# A minibinder against ATP synthase subunit delta

Target sequence: MAQAITLARPYARAAFELAQASGALAAWSQALAFAAVVAKDPRVAGLGNDPRVLTSQLVALHLPQGMGSDTPFAKFLGELAEHRRMALLPEVADLFETYKRESESQLLVKVTSAMALDAAQAEQLKTSLKRRFKREIELETQVDASLLGGVVIDTGSEVIDGSVRGRLARLSSALTA

Starting binder: MSRMEKAREFLKELRKEKGLENMTNEEVSKVLGKEIKEGIKDPELKILFHNVLFLITLSEIDQ

The site on ATP synthase subunit delta combines a helix running through Gln121 to Arg132, strands and loops around Gly150 and Val151, and a helix bearing Val164 and Arg167. The 63-residue binder starts with three helices, the third making most of the contacts. Residues numbered above 100 are the target's, and all others are the binder's. Every structure and outcome here is a computer prediction, and nothing was measured.

## The binder's helical faces

Trial 1 is Leu11Phe/His50Phe/Phe54Val. Leu11 touches the target's Leu175, His50 lies against Ala114 and Met115 and hydrogen-bonds to the Gly150 backbone, and Phe54 contacts Leu117, Gln121, Leu125 and Val151. The predicted effect is negative, and the binder cannot be placed reliably. Losing the histidine's hydrogen bond or the large ring at 54 could each contribute.

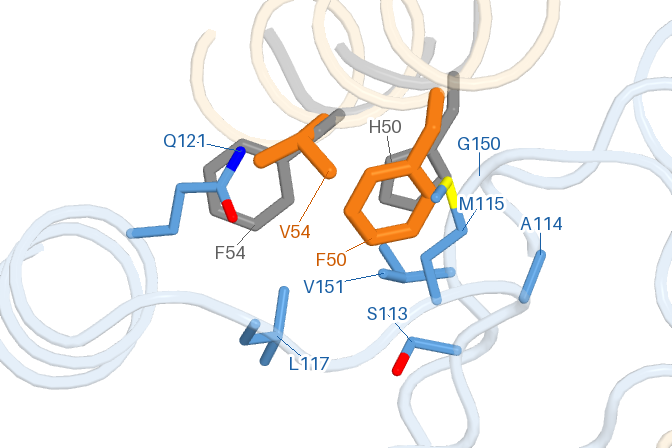
His50Phe and Phe54Val near Met115, Leu117, Gln121 and Val151, with old side chains gray, new ones orange and target residues blue. Throughout, dashed lines are the polar contacts of just the one model drawn; a bond that most other predictions lack is treated as absent in the text.

Trial 2, Asn25Phe/Thr57Ile, replaces residues that touch Thr176 and Val151, respectively. The modelled interaction is about as strong as before. Phe25 rests on Arg167 and Ile57 reaches Val151, Ile160 and Gly162, while Phe54 loses Val151. The added hydrophobic contact brings no net gain, and the starting design stays.

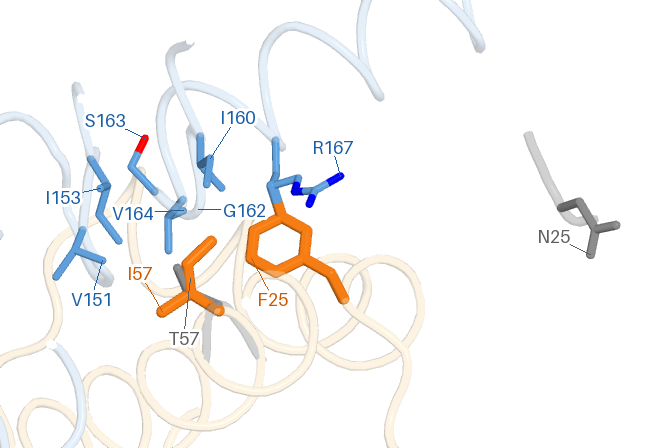
Thr57Ile and Asn25Phe with the target's Val151, Ile160, Gly162 and Arg167.

Trial 3 is Asn25Pro/His50Ser, changing the contact with Thr176 and the histidine beside Met115 and Gly150. The calculation disfavors the pair and gives no dependable pose. Proline may disturb helix 2, and serine may be too short to stand in for histidine.

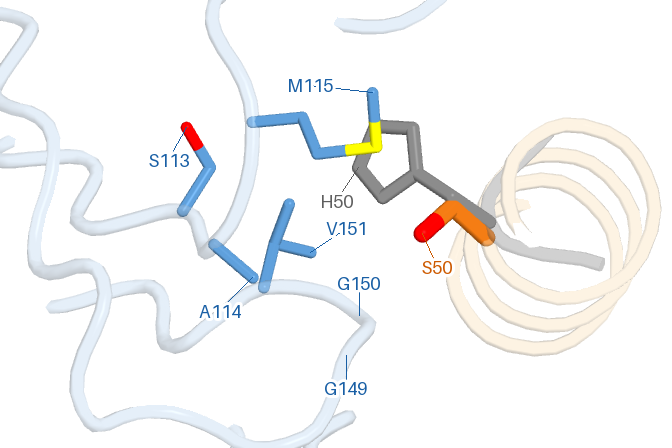
His50Ser beside the target's Ala114, Met115 and Gly150.

In trial 4, Arg15Ser/Leu58Lys, the arginine hydrogen-bonds to the Leu175 backbone and the leucine lies against Gln124 and Leu125. This variant is predicted to bind more weakly, with its position left uncertain. A charge beside Leu125 is a plausible cost, as is the shortened side chain at 15.

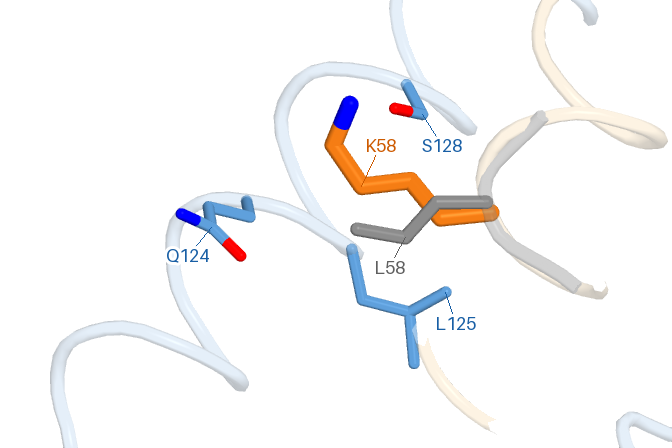
Leu58Lys facing the target's Gln124, Leu125 and Ser128.

Trial 5 is Lys46Arg/Leu53Asp. Lys46 touches Met115, and Leu53 covers Gly149, Gly150 and Val164. The replacements are predicted to be harmful, and no reliable complex emerges. Asp53 is the likelier cause, since burying a carboxylate against glycines and valine strips it of water without supplying a positive partner.

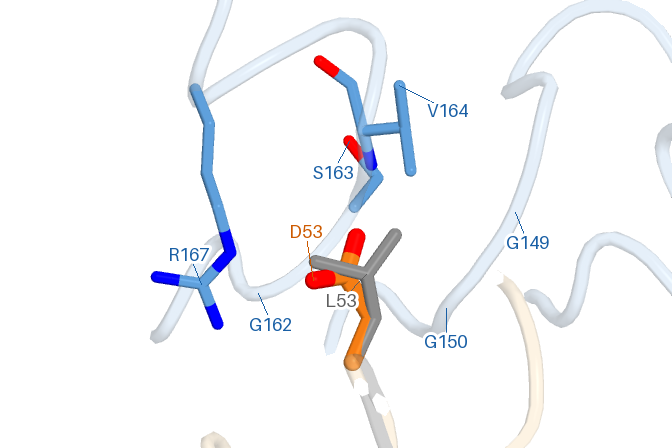
Leu53Asp near the target's Gly149, Gly150 and Val164.

Trial 6, Ile56Trp, enlarges a residue that only grazes Arg167. The replacement is predicted to be harmless, though no help. Tryptophan does lie against the arginine, but this probably exposed contact seems to add little. The starting sequence remains the best design so far.

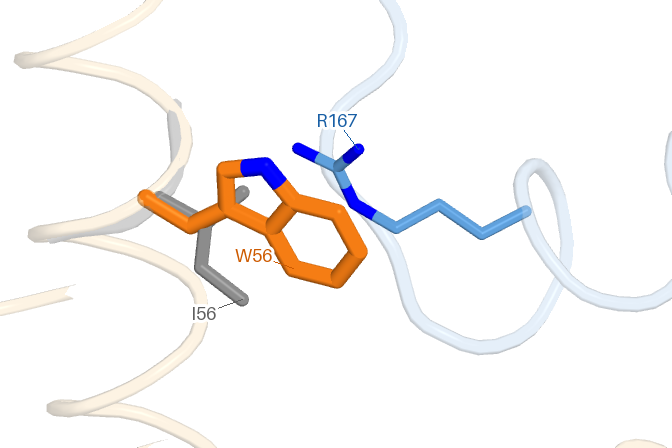
Ile56Trp next to the target's Arg167.

## Around Gln121 and the second target helix

Trial 7 is Asn51Asp, at a residue that hydrogen-bonds to Gln121. The modelled interaction gets much stronger, and this becomes the best design so far. Asp51 keeps the bond, perhaps as a better acceptor of nearly the same shape. Elsewhere, Arg3 forms a salt bridge with Asp118 and Glu26 with Arg167, while His50 lets go of Gly150 and Phe54 of Val151. The gain may therefore reflect a resettling of the whole binder.

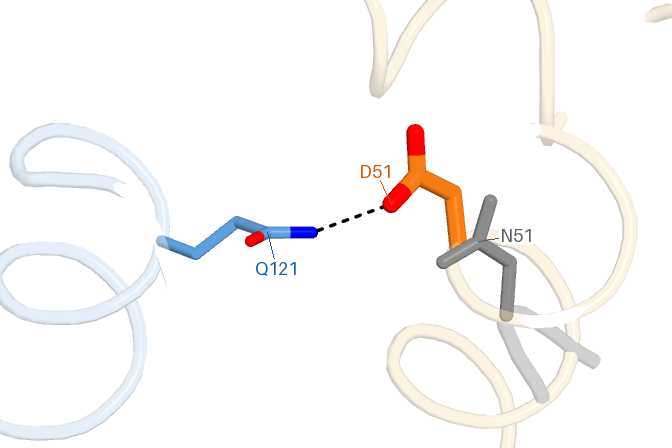
Asn51Asp beside the target's Gln121.

Trial 8, Lys30Glu, reverses the charge of a residue resting on Leu168. Predicted binding is essentially unchanged, so lysine stays. Glu30 just brushes Leu171, suggesting that neither the charge nor the Leu168 contact matters much here.

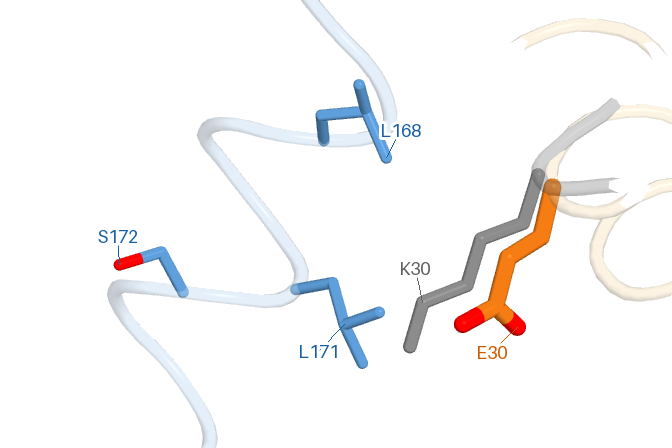
Lys30Glu near the target's Leu168, Leu171 and Ser172.

Trial 9 is Arg3Lys/Leu53Arg/Gln63Glu. Arg3 pairs with Asp118, Leu53 touches Gly149 and Val164, and Gln63 skims Arg132. The predicted effect is strongly negative, leaving no trustworthy pose. As with aspartate earlier, a charge at 53 may suit this nonpolar patch poorly, though the other replacements could share the blame.

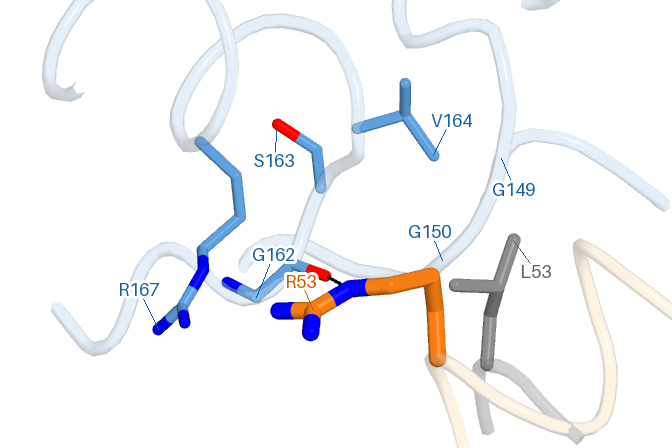
Leu53Arg among the target's Gly149, Gly150, Val164 and Arg167.

Trial 10 is Glu26Asn/Phe54Gly. Glu26 forms salt bridges with Arg167 and Arg170, and Phe54 sits against Leu117, Gln121 and Leu125. The variant is predicted to bind far more weakly. Asn26 manages a hydrogen bond to Arg167, but Gly54 makes no lasting contact. Removing the ring probably leaves a cavity, and glycine also tends to destabilize helices.

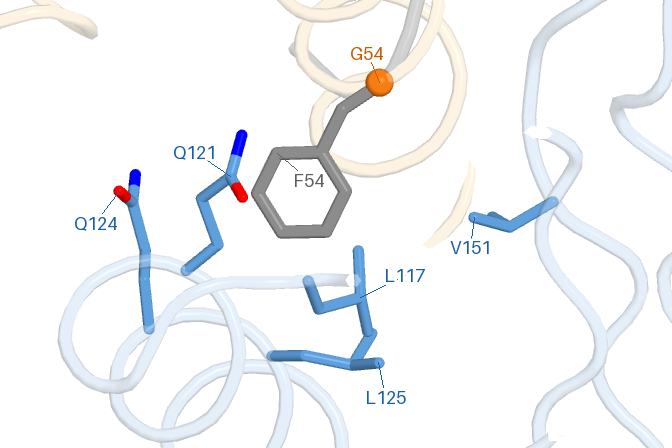
Phe54Gly facing the target's Leu117, Gln121, Leu125 and Val151.

Trial 11, Asp51Glu, lengthens the hydrogen-bond partner of Gln121 by one methylene group. The calculation heavily disfavors it. Glu51 has no persistent contact with the target. Because the charge is unchanged, reach appears decisive: both shorter residues, asparagine and aspartate, make the bond.

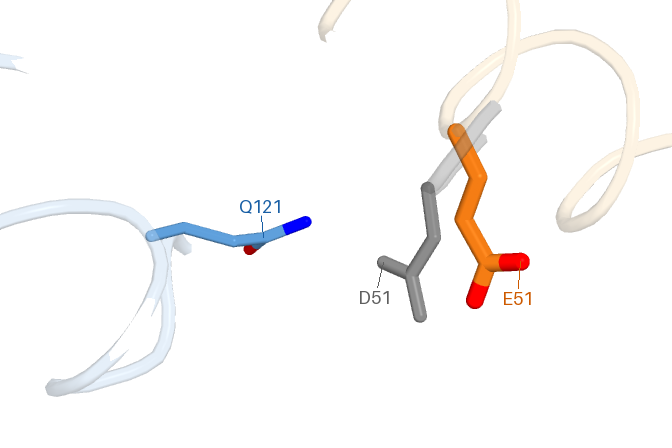
Asp51Glu with the target's Gln121.

## The flanks of the site

Trial 12 is Met4Ala/Glu60Thr. Met4 leans on Gln121 and Gln124, and Glu60 forms a salt bridge with Arg167. The modelled interaction gets weaker. Ala4 loses hold of the target, and Thr60 only grazes Arg132 and Ile160. Glu26 also loses its bridge to Arg170, and Lys46 leaves Met115. New contacts with Leu148 and Gly150 apparently do not make up for the lost packing and charge pairing.

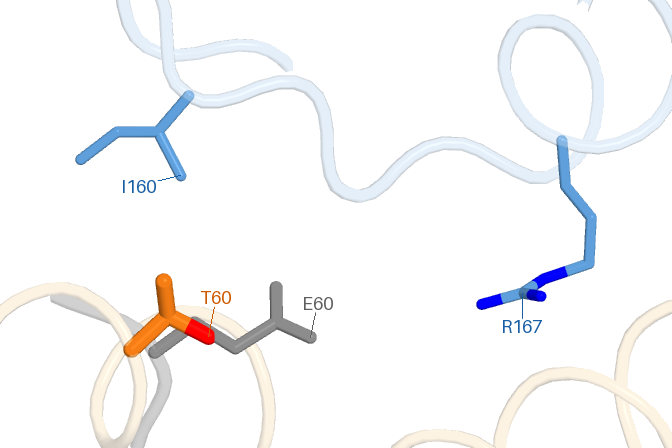
Glu60Thr near the target's Ile160 and Arg167.

In trial 13, Arg3Ile replaces the partner of Asp118. The change is predicted to be harmful. Ile3 makes no stable contact, and since this is the only replacement, it suggests that the salt bridge contributes despite its peripheral location.

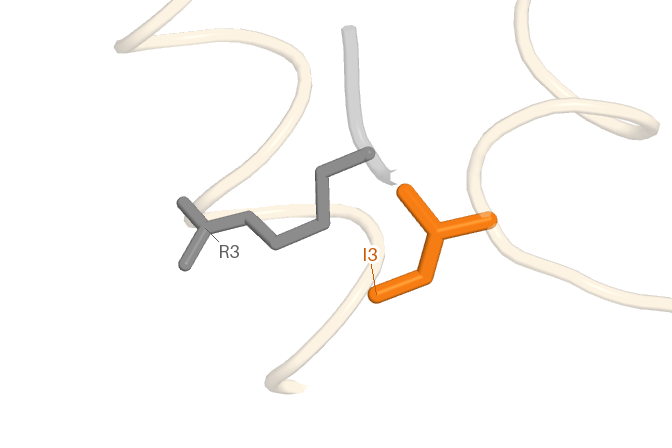
Arg3Ile with the old binder superimposed on the new pose, and no target residue near enough to draw.

## Helix 3 and its neighbors

Trial 14 is Phe49Lys/Leu53Ile. Phe49 by now has no consistent target contact, while Leu53 touches Gly149 and Val164. The predicted effect is positive, making this the best design so far. Lys49 also stays clear of the target, and Ile53 meets Gly150 and Val164. Arg8 gains a hydrogen bond to Gln124 and His50 one to the Leu148 backbone, Lys37 reaches Leu168, and Glu26 gives up its salt bridges. Isoleucine may fit the patch better, or lysine may suit an exposed position better than phenylalanine; the trial cannot separate these.

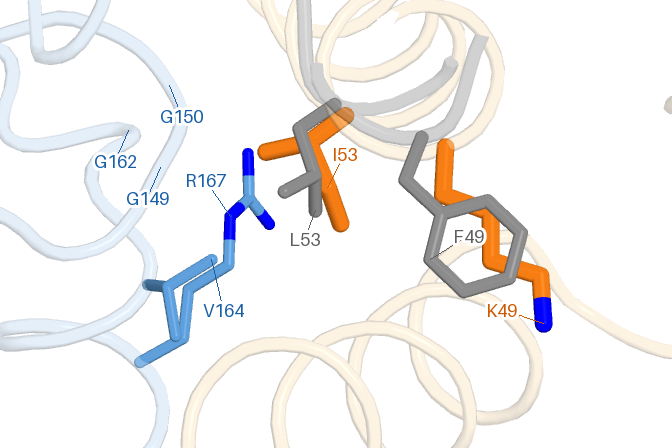
Leu53Ile and Phe49Lys with the target's Gly149, Gly150, Val164 and Arg167.

Trial 15 is Ile36Leu/His50Leu/Phe54Thr. Ile36 touches Leu148, His50 rests on Met115 and bonds to the Leu148 backbone, and Phe54 contacts Leu117, Gln121 and Val151. Much weaker binding is predicted. Leu50 keeps Met115 but cannot form the hydrogen bond, while Leu36 and Thr54 make only glancing contacts. Like valine and glycine before it, threonine is probably too small for position 54, although none was tried alone.

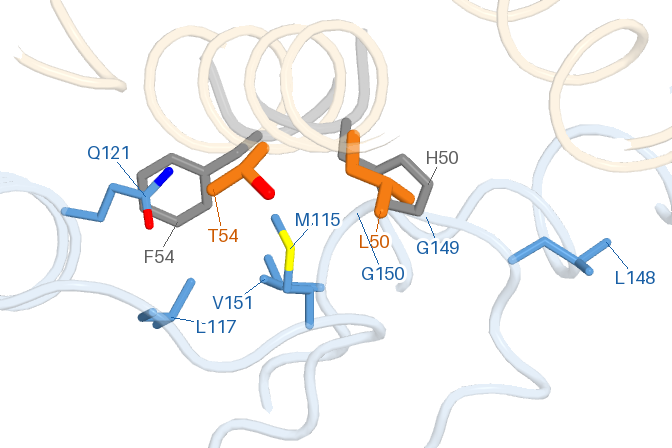
Phe54Thr and His50Leu near the target's Met115, Leu117, Gln121, Leu148 and Val151.

Trial 16, Arg15Lys/Leu55Val/Ser59Glu, changes residues that have no sustained contact with the target in the best design so far. The calculation favors the set, and it is carried forward. The new side chains make no lasting contacts either. Ser29 gains a hydrogen bond to Arg167 and Lys34 reaches Leu168, while His50 loses its bond to Leu148 and Thr57 leaves Val151 and Gly162. These shifts do not clearly explain the gain.

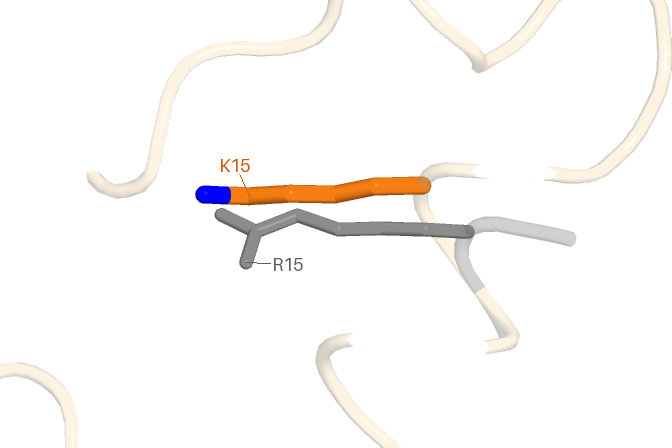
Arg15Lys, with no target residue close enough to be shown.

Trial 17 is Lys30Glu/Ile53Phe. Lys30 now rests on Leu171, and Ile53 on Gly150 and Val164. The pair is predicted to be very harmful. Glu30 keeps Leu171, while Phe53 touches Val164 and Arg167 but not Gly150. Arg3 trades Asp118 for hydrogen bonds to Ala116 and Gln121, and the new Ser29 bond and Lys34 contact disappear. Lys30Glu was neutral in an earlier background, so the likelier cause is a ring too bulky for position 53.

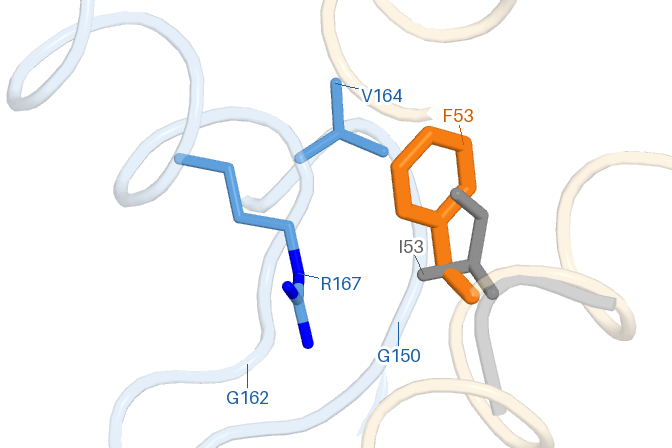
Ile53Phe against the target's Gly150, Gly162, Val164 and Arg167.

## The resulting interface

The best design overall comes from trial 16 and carries Arg15Lys/Phe49Lys/Asn51Asp/Leu53Ile/Leu55Val/Ser59Glu. It is predicted to bind much more tightly than the start, with a confidently modelled interface.

Final binder: MSRMEKAREFLKELKKEKGLENMTNEEVSKVLGKEIKEGIKDPELKILKHDVIFVITLEEIDQ

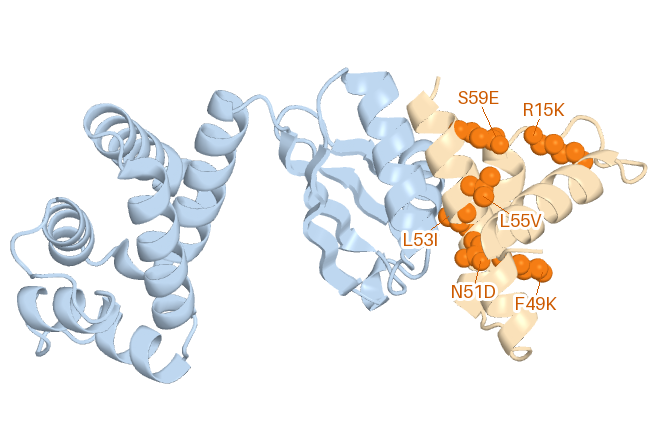
The whole final complex, with the target pale blue, the binder pale orange and side chains that differ from the start as orange spheres.

## What this target asks of a binder

The predictions favor a helix 3 with a nonpolar center: a large ring at 54 against the target's Leu117, Gln121 and Val151, a medium aliphatic residue at 53 over Gly150 and Val164, and leucine at 58 beside Leu125. Histidine at 50 lies on Met115, and every variant replacing it fared worse. These preferences all rest on combined replacements.

The clearest single preferences are a short carboxylate at 51, where aspartate bonds to Gln121, and arginine over isoleucine at 3, opposite Asp118. In the final model, Glu60, Ser29 and Thr57 engage Arg167, and Met4 and Arg8 meet Gln124. Ile61 lies against Leu129 and Ile153 and Asp62 pairs with Arg131, although neither was varied.

The calculations argue against charged or aromatic residues at 53, small ones at 54 and a longer acid at 51. Extra hydrophobic contact at 25, 56 and 57 brings no predicted benefit, whereas positions that do not touch the target can still improve the modelled interaction.